# Designing a minibinder for a Methylophaga TetR family protein

How do you cover a surface that is both greasy and charged? This site, on a TetR family transcriptional regulator C-terminal domain-containing protein from Methylophaga, mixes leucines and aromatic rings with arginines, lysine and glutamate. A binder has to bury the nonpolar groups while leaving the charges with partners or access to water.

Our starting point is a three-helix minibinder of 72 residues. Every structure here is model-generated, and every outcome is computed from those structures rather than measured.

Target sequence: MIVFLLNTQHSPITRIRHYLEAGLQRIEAGQCKRGCLIGTLGQELSSQNETFRSRLDAVFETWKQQFSRCLQAAIHDGELPDDADIGALAEFLLSGWQGAILRAKMQQNVAPIRAFIHLMFKHVLTNQTARIE

Starting binder: SPDYSGWSEEEKDEAMDELAEKLIAALRRHKADPSAETQAEVDKAMSEFLDILADNMGMEEVMDVAAAILNN

Predicted starting complex, target first:
């Protein structure tokens, strides 16, 4: 999945779009099928919970850092305004993506993920503020 | 970390299952014999599992693992 964020054949914003669309395709295909194994792992991790929680948070920070690198390149390439708040955008991208996935799992429908992707690239990751009419 | 580029989704899923089973086994060995050696085995297996989650799988899998921890 991270390979999409490194593909310099595409603009920085297009790299992020391809990353999210690949995630949508995985979820839509139902490729996460590990309920029993993940449940067993969660039970065994209870004695290591603090260590694993901290390392899992580091995984999320790694993703946030990769998004931030693309967003910084997007400023350089003119796809985002020079004064874009990269930290806030990266955090919103990470948290919003997680929330959309949670909602899609609850509804058994990818509509929340499609809506997140649409609004993200229509209104958030753009060089112009959308005007309300 | 192994290079998973060019792997099919089925191959990555299989590798993730193997790494999850390896981590479970390491956790059970450490529980049976708490020592620096068995803790080092847990740490290594944990790193391998987190690497495939972070770099080669999707955020959905990481969120499923997170939910499993928070519920236990």
């Amino acid at each position: 999945m991270i390979v999409f964020l490194l593909n310099t054949q595409h603009s920085p914003i297009t790299r992020i779009r391809h990353y999210l669309e690949a995630g949508l395709q995985r979820i839509e295909a139902g490729q996460c099928k590990r309920g029993c194994l993940i449940g067993t792992l969660g039970q065994e991790l209870s004695s290591q919970n603090e260590t694993f929680r901290s390392r899992l948070d580091a995984v999320f920070e790694t993703w946030k850092q990769q998004f931030s690198r693309c967003l910084q390149a997007a400023i350089h390439d003119g796809e985002l305004p020079d004064d874009a708040d990269i930290g806030a955008l990266a955090e919103f991208l990470l948290s919003g993506w997680q929330g959309a996935i949670l909602r899609a799992k609850m509804q058994q429908n990818v509509a929340p993920i499609r809506a997140f992707i649409h609004l993200m690239f229509k209104h958030v990751l753009t060089n112009q503020t959308a005007r309300i009419e | 970390s192994p290079d998973y580029s060019g792997w099919s989704e089925e191959e990555k899923d299989e590798a993730m299952d193997e790494l999850a089973e390896k981590l479970i086994a390491a956790l059970r060995r450490h529980k049976a014999d708490p020592s620096a050696e068995t803790q080092a085995e847990v740490d290594k297996a944990m790193s391998e599992f987190l690497d495939i989650l972070a770099d080669n799988m999707g955020m959905e899998e990481v969120m499923d693992v997170a939910a499993a921890i928070l519920n236990n």

Each candidate changes the binder and is compared with the baseline, the best design up to that point.

1. The first change is M to Y at position 46, in helix 2, where methionine rests against target F52 and R55. The predicted verdict is destabilizing for binding. Tyrosine keeps both partners and hydrogen-bonds to the F52 backbone, but binder F49 and L50 lose touch with F52. The rigid ring probably crowds its neighbours, so the baseline stays.

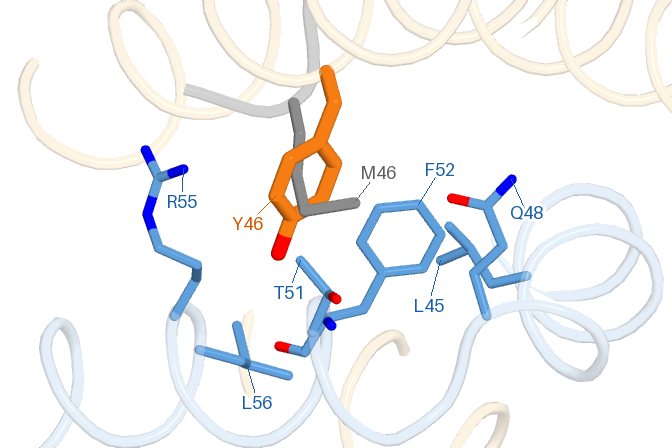
M to Y at position 46 near target F52 and R55, with the old side chain gray, the new one orange and target residues blue. Each close-up shows one of several predicted models, with close polar atoms joined by dashes; some don't hold up in repeat predictions, and the text doesn't count them.

2. This candidate pairs E to T at position 9 with M to S at position 57. The glutamate, in helix 1, forms a salt bridge with target R26, while the loop methionine only grazes target M1, R26 and R34. Per the model, binding moves neither up nor down. Both replacements make only faint contact, suggesting that this salt bridge is dispensable. Neither is kept.

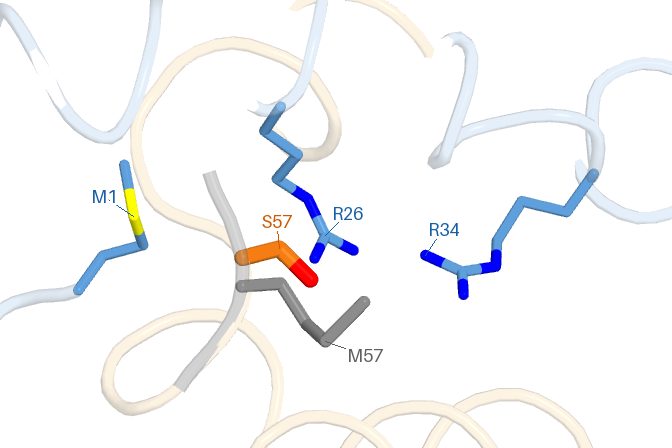
M to S at position 57, with target M1, R26 and R34.

3. Next is E to L at position 61, in helix 3, removing another salt bridge to target R26. The computed effect on binding is neutral. Leucine settles against target I38, so nonpolar contact may make up for the lost charge pair. The baseline retains glutamate.

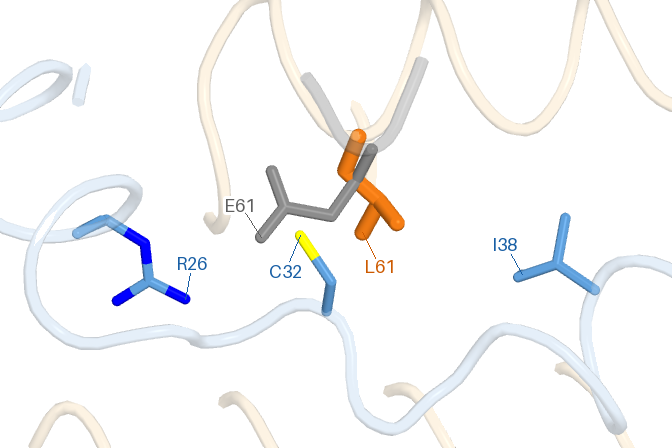
E to L at position 61, with target R26, C32 and I38.

4. Here the change is A to L at position 20, where a small helix 1 side chain touches target L37. Due to this change, the predicted interaction is reinforced. Leucine reaches target L41 as well as L37, plausibly filling nonpolar space that alanine leaves open, although nearby binder F49 loses L41. This becomes the baseline.

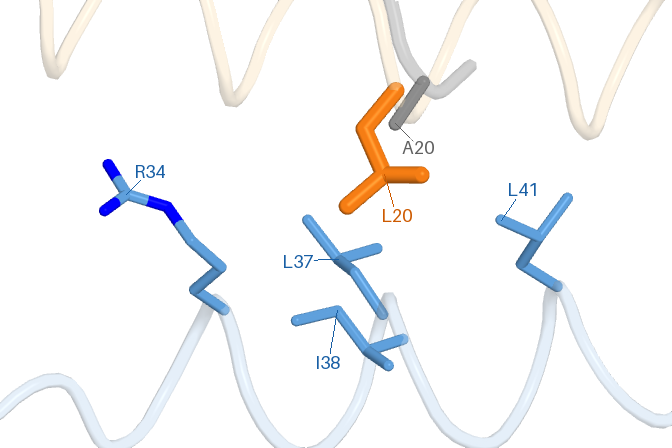
A to L at position 20, with target L37, I38 and L41.

5. This candidate combines Q to P at position 39, in helix 2, with N to S at position 72, the chain's end. The glutamine hydrogen-bonds to target Q48, and the asparagine to the backbone of target G42. With both in place, the binder is predicted to fall far below the baseline. Serine finds a hydrogen bond to target N49, but proline has no lasting partner. Lacking a backbone NH, proline may also disturb the helix, though the two effects cannot be separated.

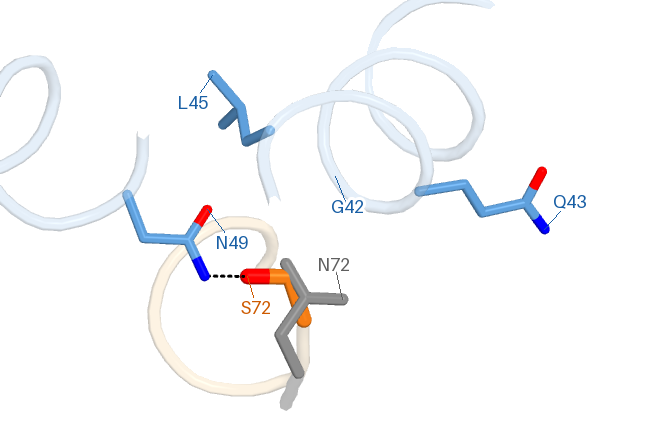
N to S at position 72, with target G42, Q43 and N49.

6. Now comes E to D at position 60, in helix 3. The glutamate lies against target I27 and I101 and pairs with target K105. With this change included, the binder is expected to track the baseline closely. The shorter acid keeps only I27, which suggests that the other contacts add little here. The change is set aside.

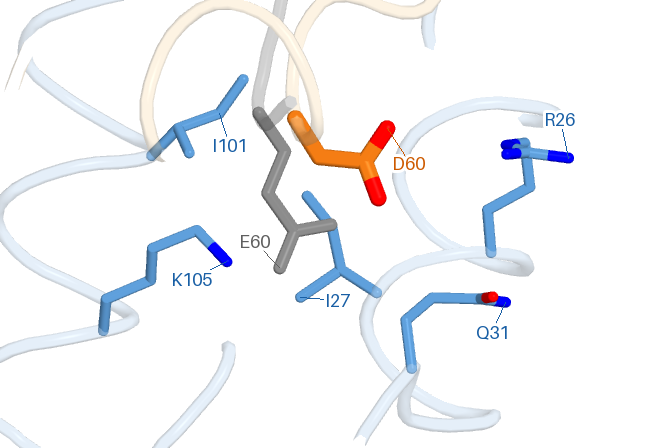
E to D at position 60, with target I27, I101 and K105.

7. E to D at position 60 returns, joined by D to Q at position 55, a helix 2 residue whose backbone hydrogen-bonds to that of target M1. The predicted verdict is stabilizing for binding. Aspartate 60 now forms a salt bridge with target R26, while glutamine 55 merely brushes target I2. Since the change at 60 is neutral alone, the gain seems to need glutamine, by itself or in combination. Both enter the baseline.

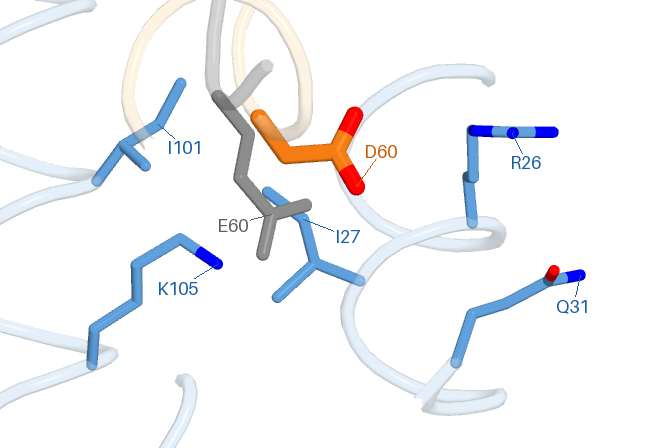
E to D at position 60, with target R26, I27 and K105.

8. The changes are A to N at position 54 and E to R at position 61. The alanine, in helix 2, touches target V59 and makes a backbone hydrogen bond with target W63, while the glutamate now pairs with target R26 and R34. Per the model, binding moves downward. Asparagine trades the W63 bond for one to target T62, and arginine puts positive charge beside both target arginines. Replacing attraction with repulsion is a likely cost, and the pair is dropped.

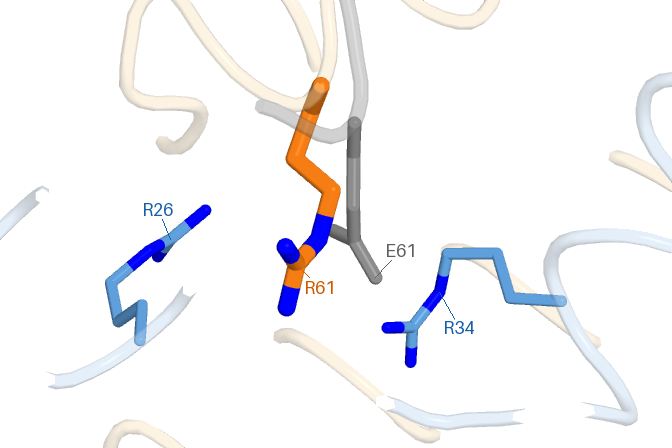
E to R at position 61, with target R26 and R34.

9. This time A to K at position 54 comes alone, replacing the alanine beside target V59 and W63. The computed effect on binding is neutral. Lysine preserves those contacts and adds target T62. The position evidently has room, which adds to the suspicion that arginine 61 hurts the previous candidate. The baseline keeps alanine.

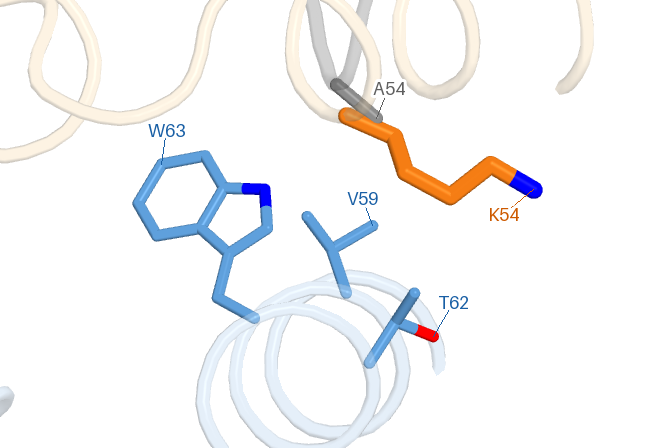
A to K at position 54, with target V59, T62 and W63.

10. Helix 1 takes M to E at position 16 and L to H at position 27. The methionine leans on target R34, and the leucine on target E44, L45 and Q48. Due to this pair, the predicted interaction is undermined. Glutamate gains a salt bridge to R34 and histidine bonds to the E44 backbone, but the Q48 contact disappears, as does binder K31's hold on E44. The new polar bonds may not repay the lost packing, and neither change stays.

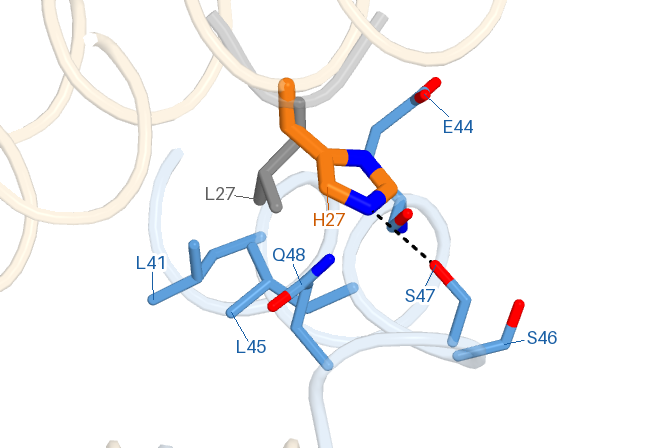
L to H at position 27, with target E44, L45 and Q48.

11. Also in helix 1, we have M to I at position 16, beside target R34, and L to M at position 23, against target L41. With these in place, the binder is predicted to match the baseline. Isoleucine still meets R34, and methionine extends from L41 to target F52. Similar nonpolar bulk apparently does a similar job, and the baseline is unchanged.

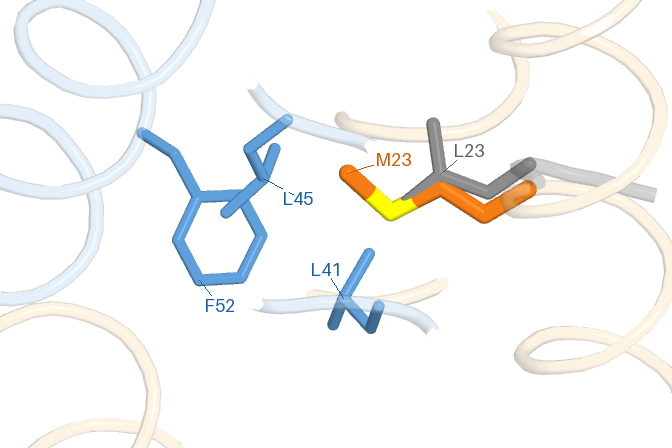
L to M at position 23, with target L41, L45 and F52.

12. This candidate makes L to P at position 23 and D to Y at position 60. The leucine contacts target L41, and the aspartate touches target I27 and pairs with target R26. As long as both are included, the binder is expected to trail the baseline by a wide margin. Proline still touches L41, and tyrosine replaces the salt bridge with a hydrogen bond. Binder D13 and D17 also lose bonds to target R34, consistent with proline distorting helix 1, though tyrosine may share the blame.

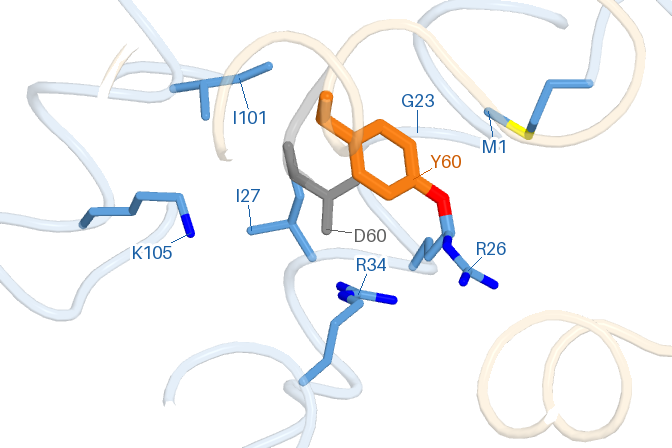
D to Y at position 60, with target R26, I27 and R34.

13. The change L to A is made at both positions 20 and 27. The first leucine now meets target L37, I38 and L41, and the second meets target E44, L45 and Q48. The predicted verdict is destabilizing for binding. Alanine 20 reaches only L37, and alanine 27 loses Q48. Less buried surface is the likely reason, in line with candidate 4. Both leucines stay.

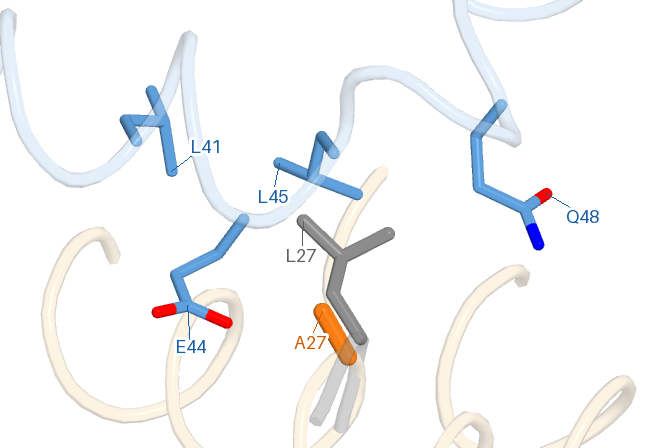
L to A at position 27, with target E44, L45 and Q48.

14. Next, L to V at position 27 accompanies M to H at position 46. The leucine spans target E44, L45 and Q48, and the methionine touches target F52. Per the model, binding declines. Valine contacts L45 and F52, histidine keeps F52, and binder K31 and S47 lose hydrogen bonds to the target. A shorter side chain at 27 and a rigid ring at 46 could each spoil the fit, and neither is kept.

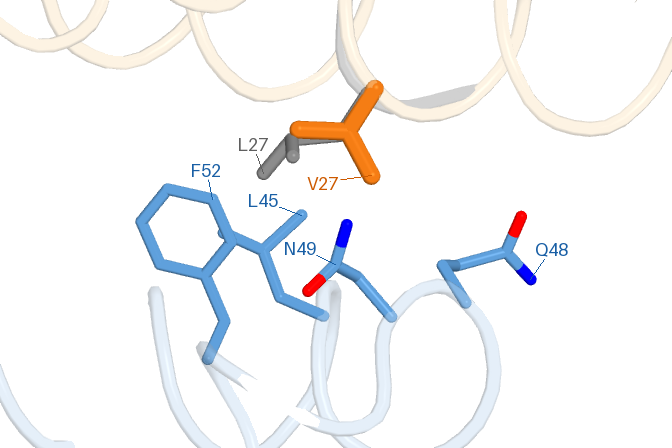
L to V at position 27 near target L45, Q48 and F52, with the old binder laid onto the new pose.

15. This candidate has L to F at position 20 and I to Q at position 24. Both helix 1 residues cover target L37 and L41, with the leucine also meeting target I38 and the isoleucine target T40. The computed effect on binding is strongly unfavorable. Phenylalanine loses I38, glutamine only skims target T40 and E44, and binder D17 loses its salt bridge to target R34. A bulky ring beside a polar amide probably fits this greasy patch poorly, so the baseline holds.

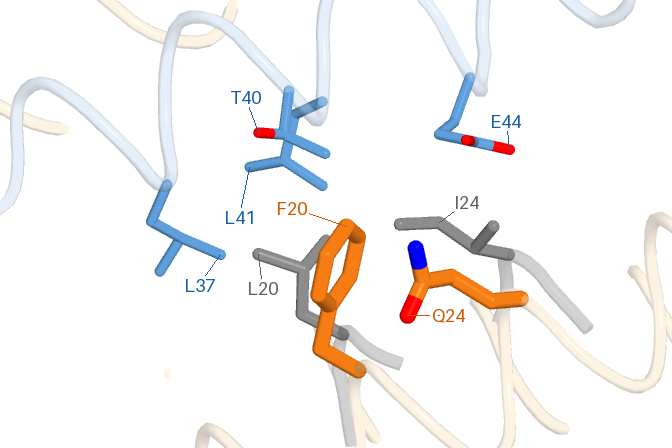
L to F at position 20 and I to Q at position 24 near target L37, T40 and L41, with the old binder laid onto the new pose.

16. The changes here are G to R at position 58 and I to V at position 69. The loop glycine hardly reaches target M1 and W63, while the helix 3 isoleucine touches target L45, F52 and R53 and makes a backbone hydrogen bond with target N49. Due to this pair, the predicted interaction is greatly reinforced. Valine keeps all but L45, arginine lies against target M1 and R26, and binder M57 gains target F67. Better loop packing may outweigh the like charges of target R26 and R34 nearby, but neither change is tested alone. Both join the baseline.

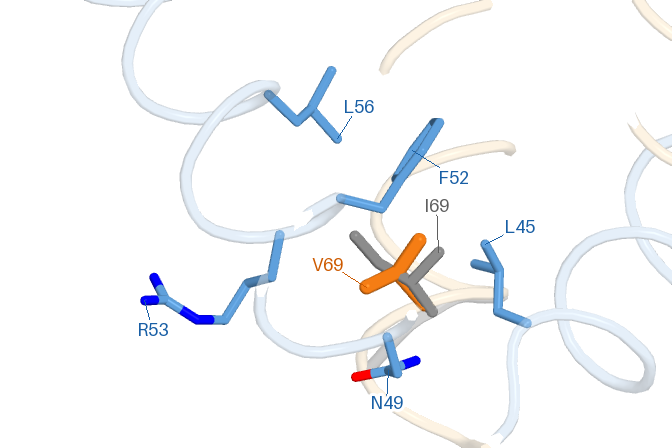
I to V at position 69, with target L45, N49, F52 and R53.

17. Now L to V at position 23 is paired with L to F at position 53. The first leucine rests on target L41, and the second, in helix 2, only grazes target L56 and W63. With both in place, the binder is predicted to underperform the baseline. Valine nearly loses L41, phenylalanine finds no firm contact, and binder L50 parts from L56. Valine may be too short, or the ring may displace its neighbours. Both leucines remain.

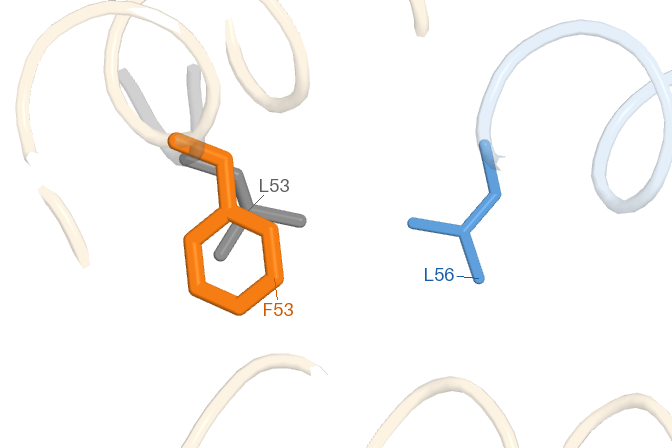
L to F at position 53, with target L56.

18. This candidate makes S to E at position 5, in the opening loop, and E to D at position 9. The serine faintly touches target V3, and the glutamate now only brushes target R26. With these included, the binder is expected to bind far less well than the baseline. Glutamate 5 has no stable partner, aspartate 9 meets V3, and binder M16 loses target R34. These small shifts do not explain so large a drop. The pair is discarded.

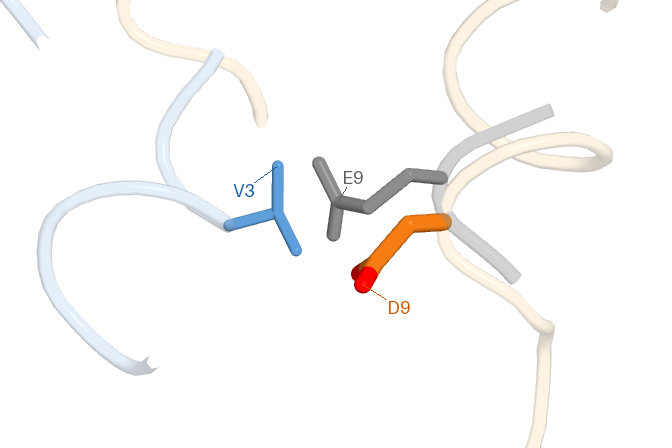
E to D at position 9 near target V3, with the old binder laid onto the new pose.

The best design overall is candidate 16, predicted to bind far better than the start, with a confidently modelled interface. It carries A to L at position 20, D to Q at 55, G to R at 58, E to D at 60 and I to V at 69.

Final binder: SPDYSGWSEEEKDEAMDELLEKLIAALRRHKADPSAETQAEVDKAMSEFLDILAQNMRMDEVMDVAAAVLNN

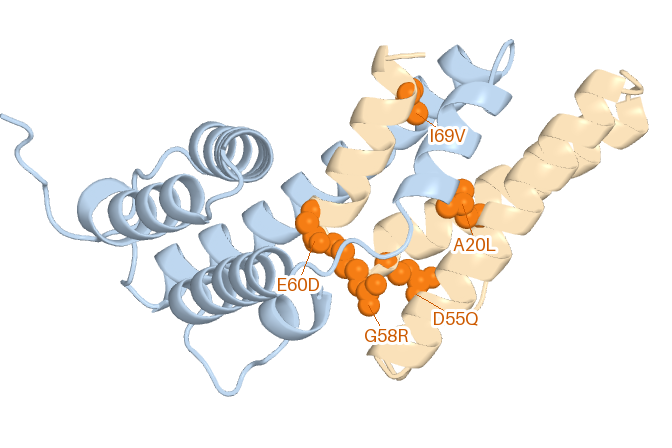
The final complex, with the target pale blue, the binder pale orange and side chains that differ from the start as orange spheres.

So what does this target want? The predictions favor medium-sized nonpolar side chains along binder helix 1: leucine at 20 and isoleucine at 24 over target L37 and L41, leucine or methionine at 23, and leucine at 27 against target L45. Binder M46, F49, L50, V65 and V69 gather around target F52. Binder M57, M59 and V62 meet target W63, though only position 57 among these three is varied.

Around that core, the favored design places acids at binder positions 13, 17, 60 and 61 toward target R26 and R34, although individual salt bridges can be expendable. It also has Q55, and the combination of loop R58 with V69 that brings the large predicted gain.

The predictions argue against prolines within helices, rings at position 46, and smaller or more polar residues on the nonpolar face of helix 1. Phenylalanine at 20 or 53, arginine at 61, and glutamate at 5 with aspartate at 9 also warrant caution. Most of these warnings come from paired changes, so the blame on any one residue remains an inference.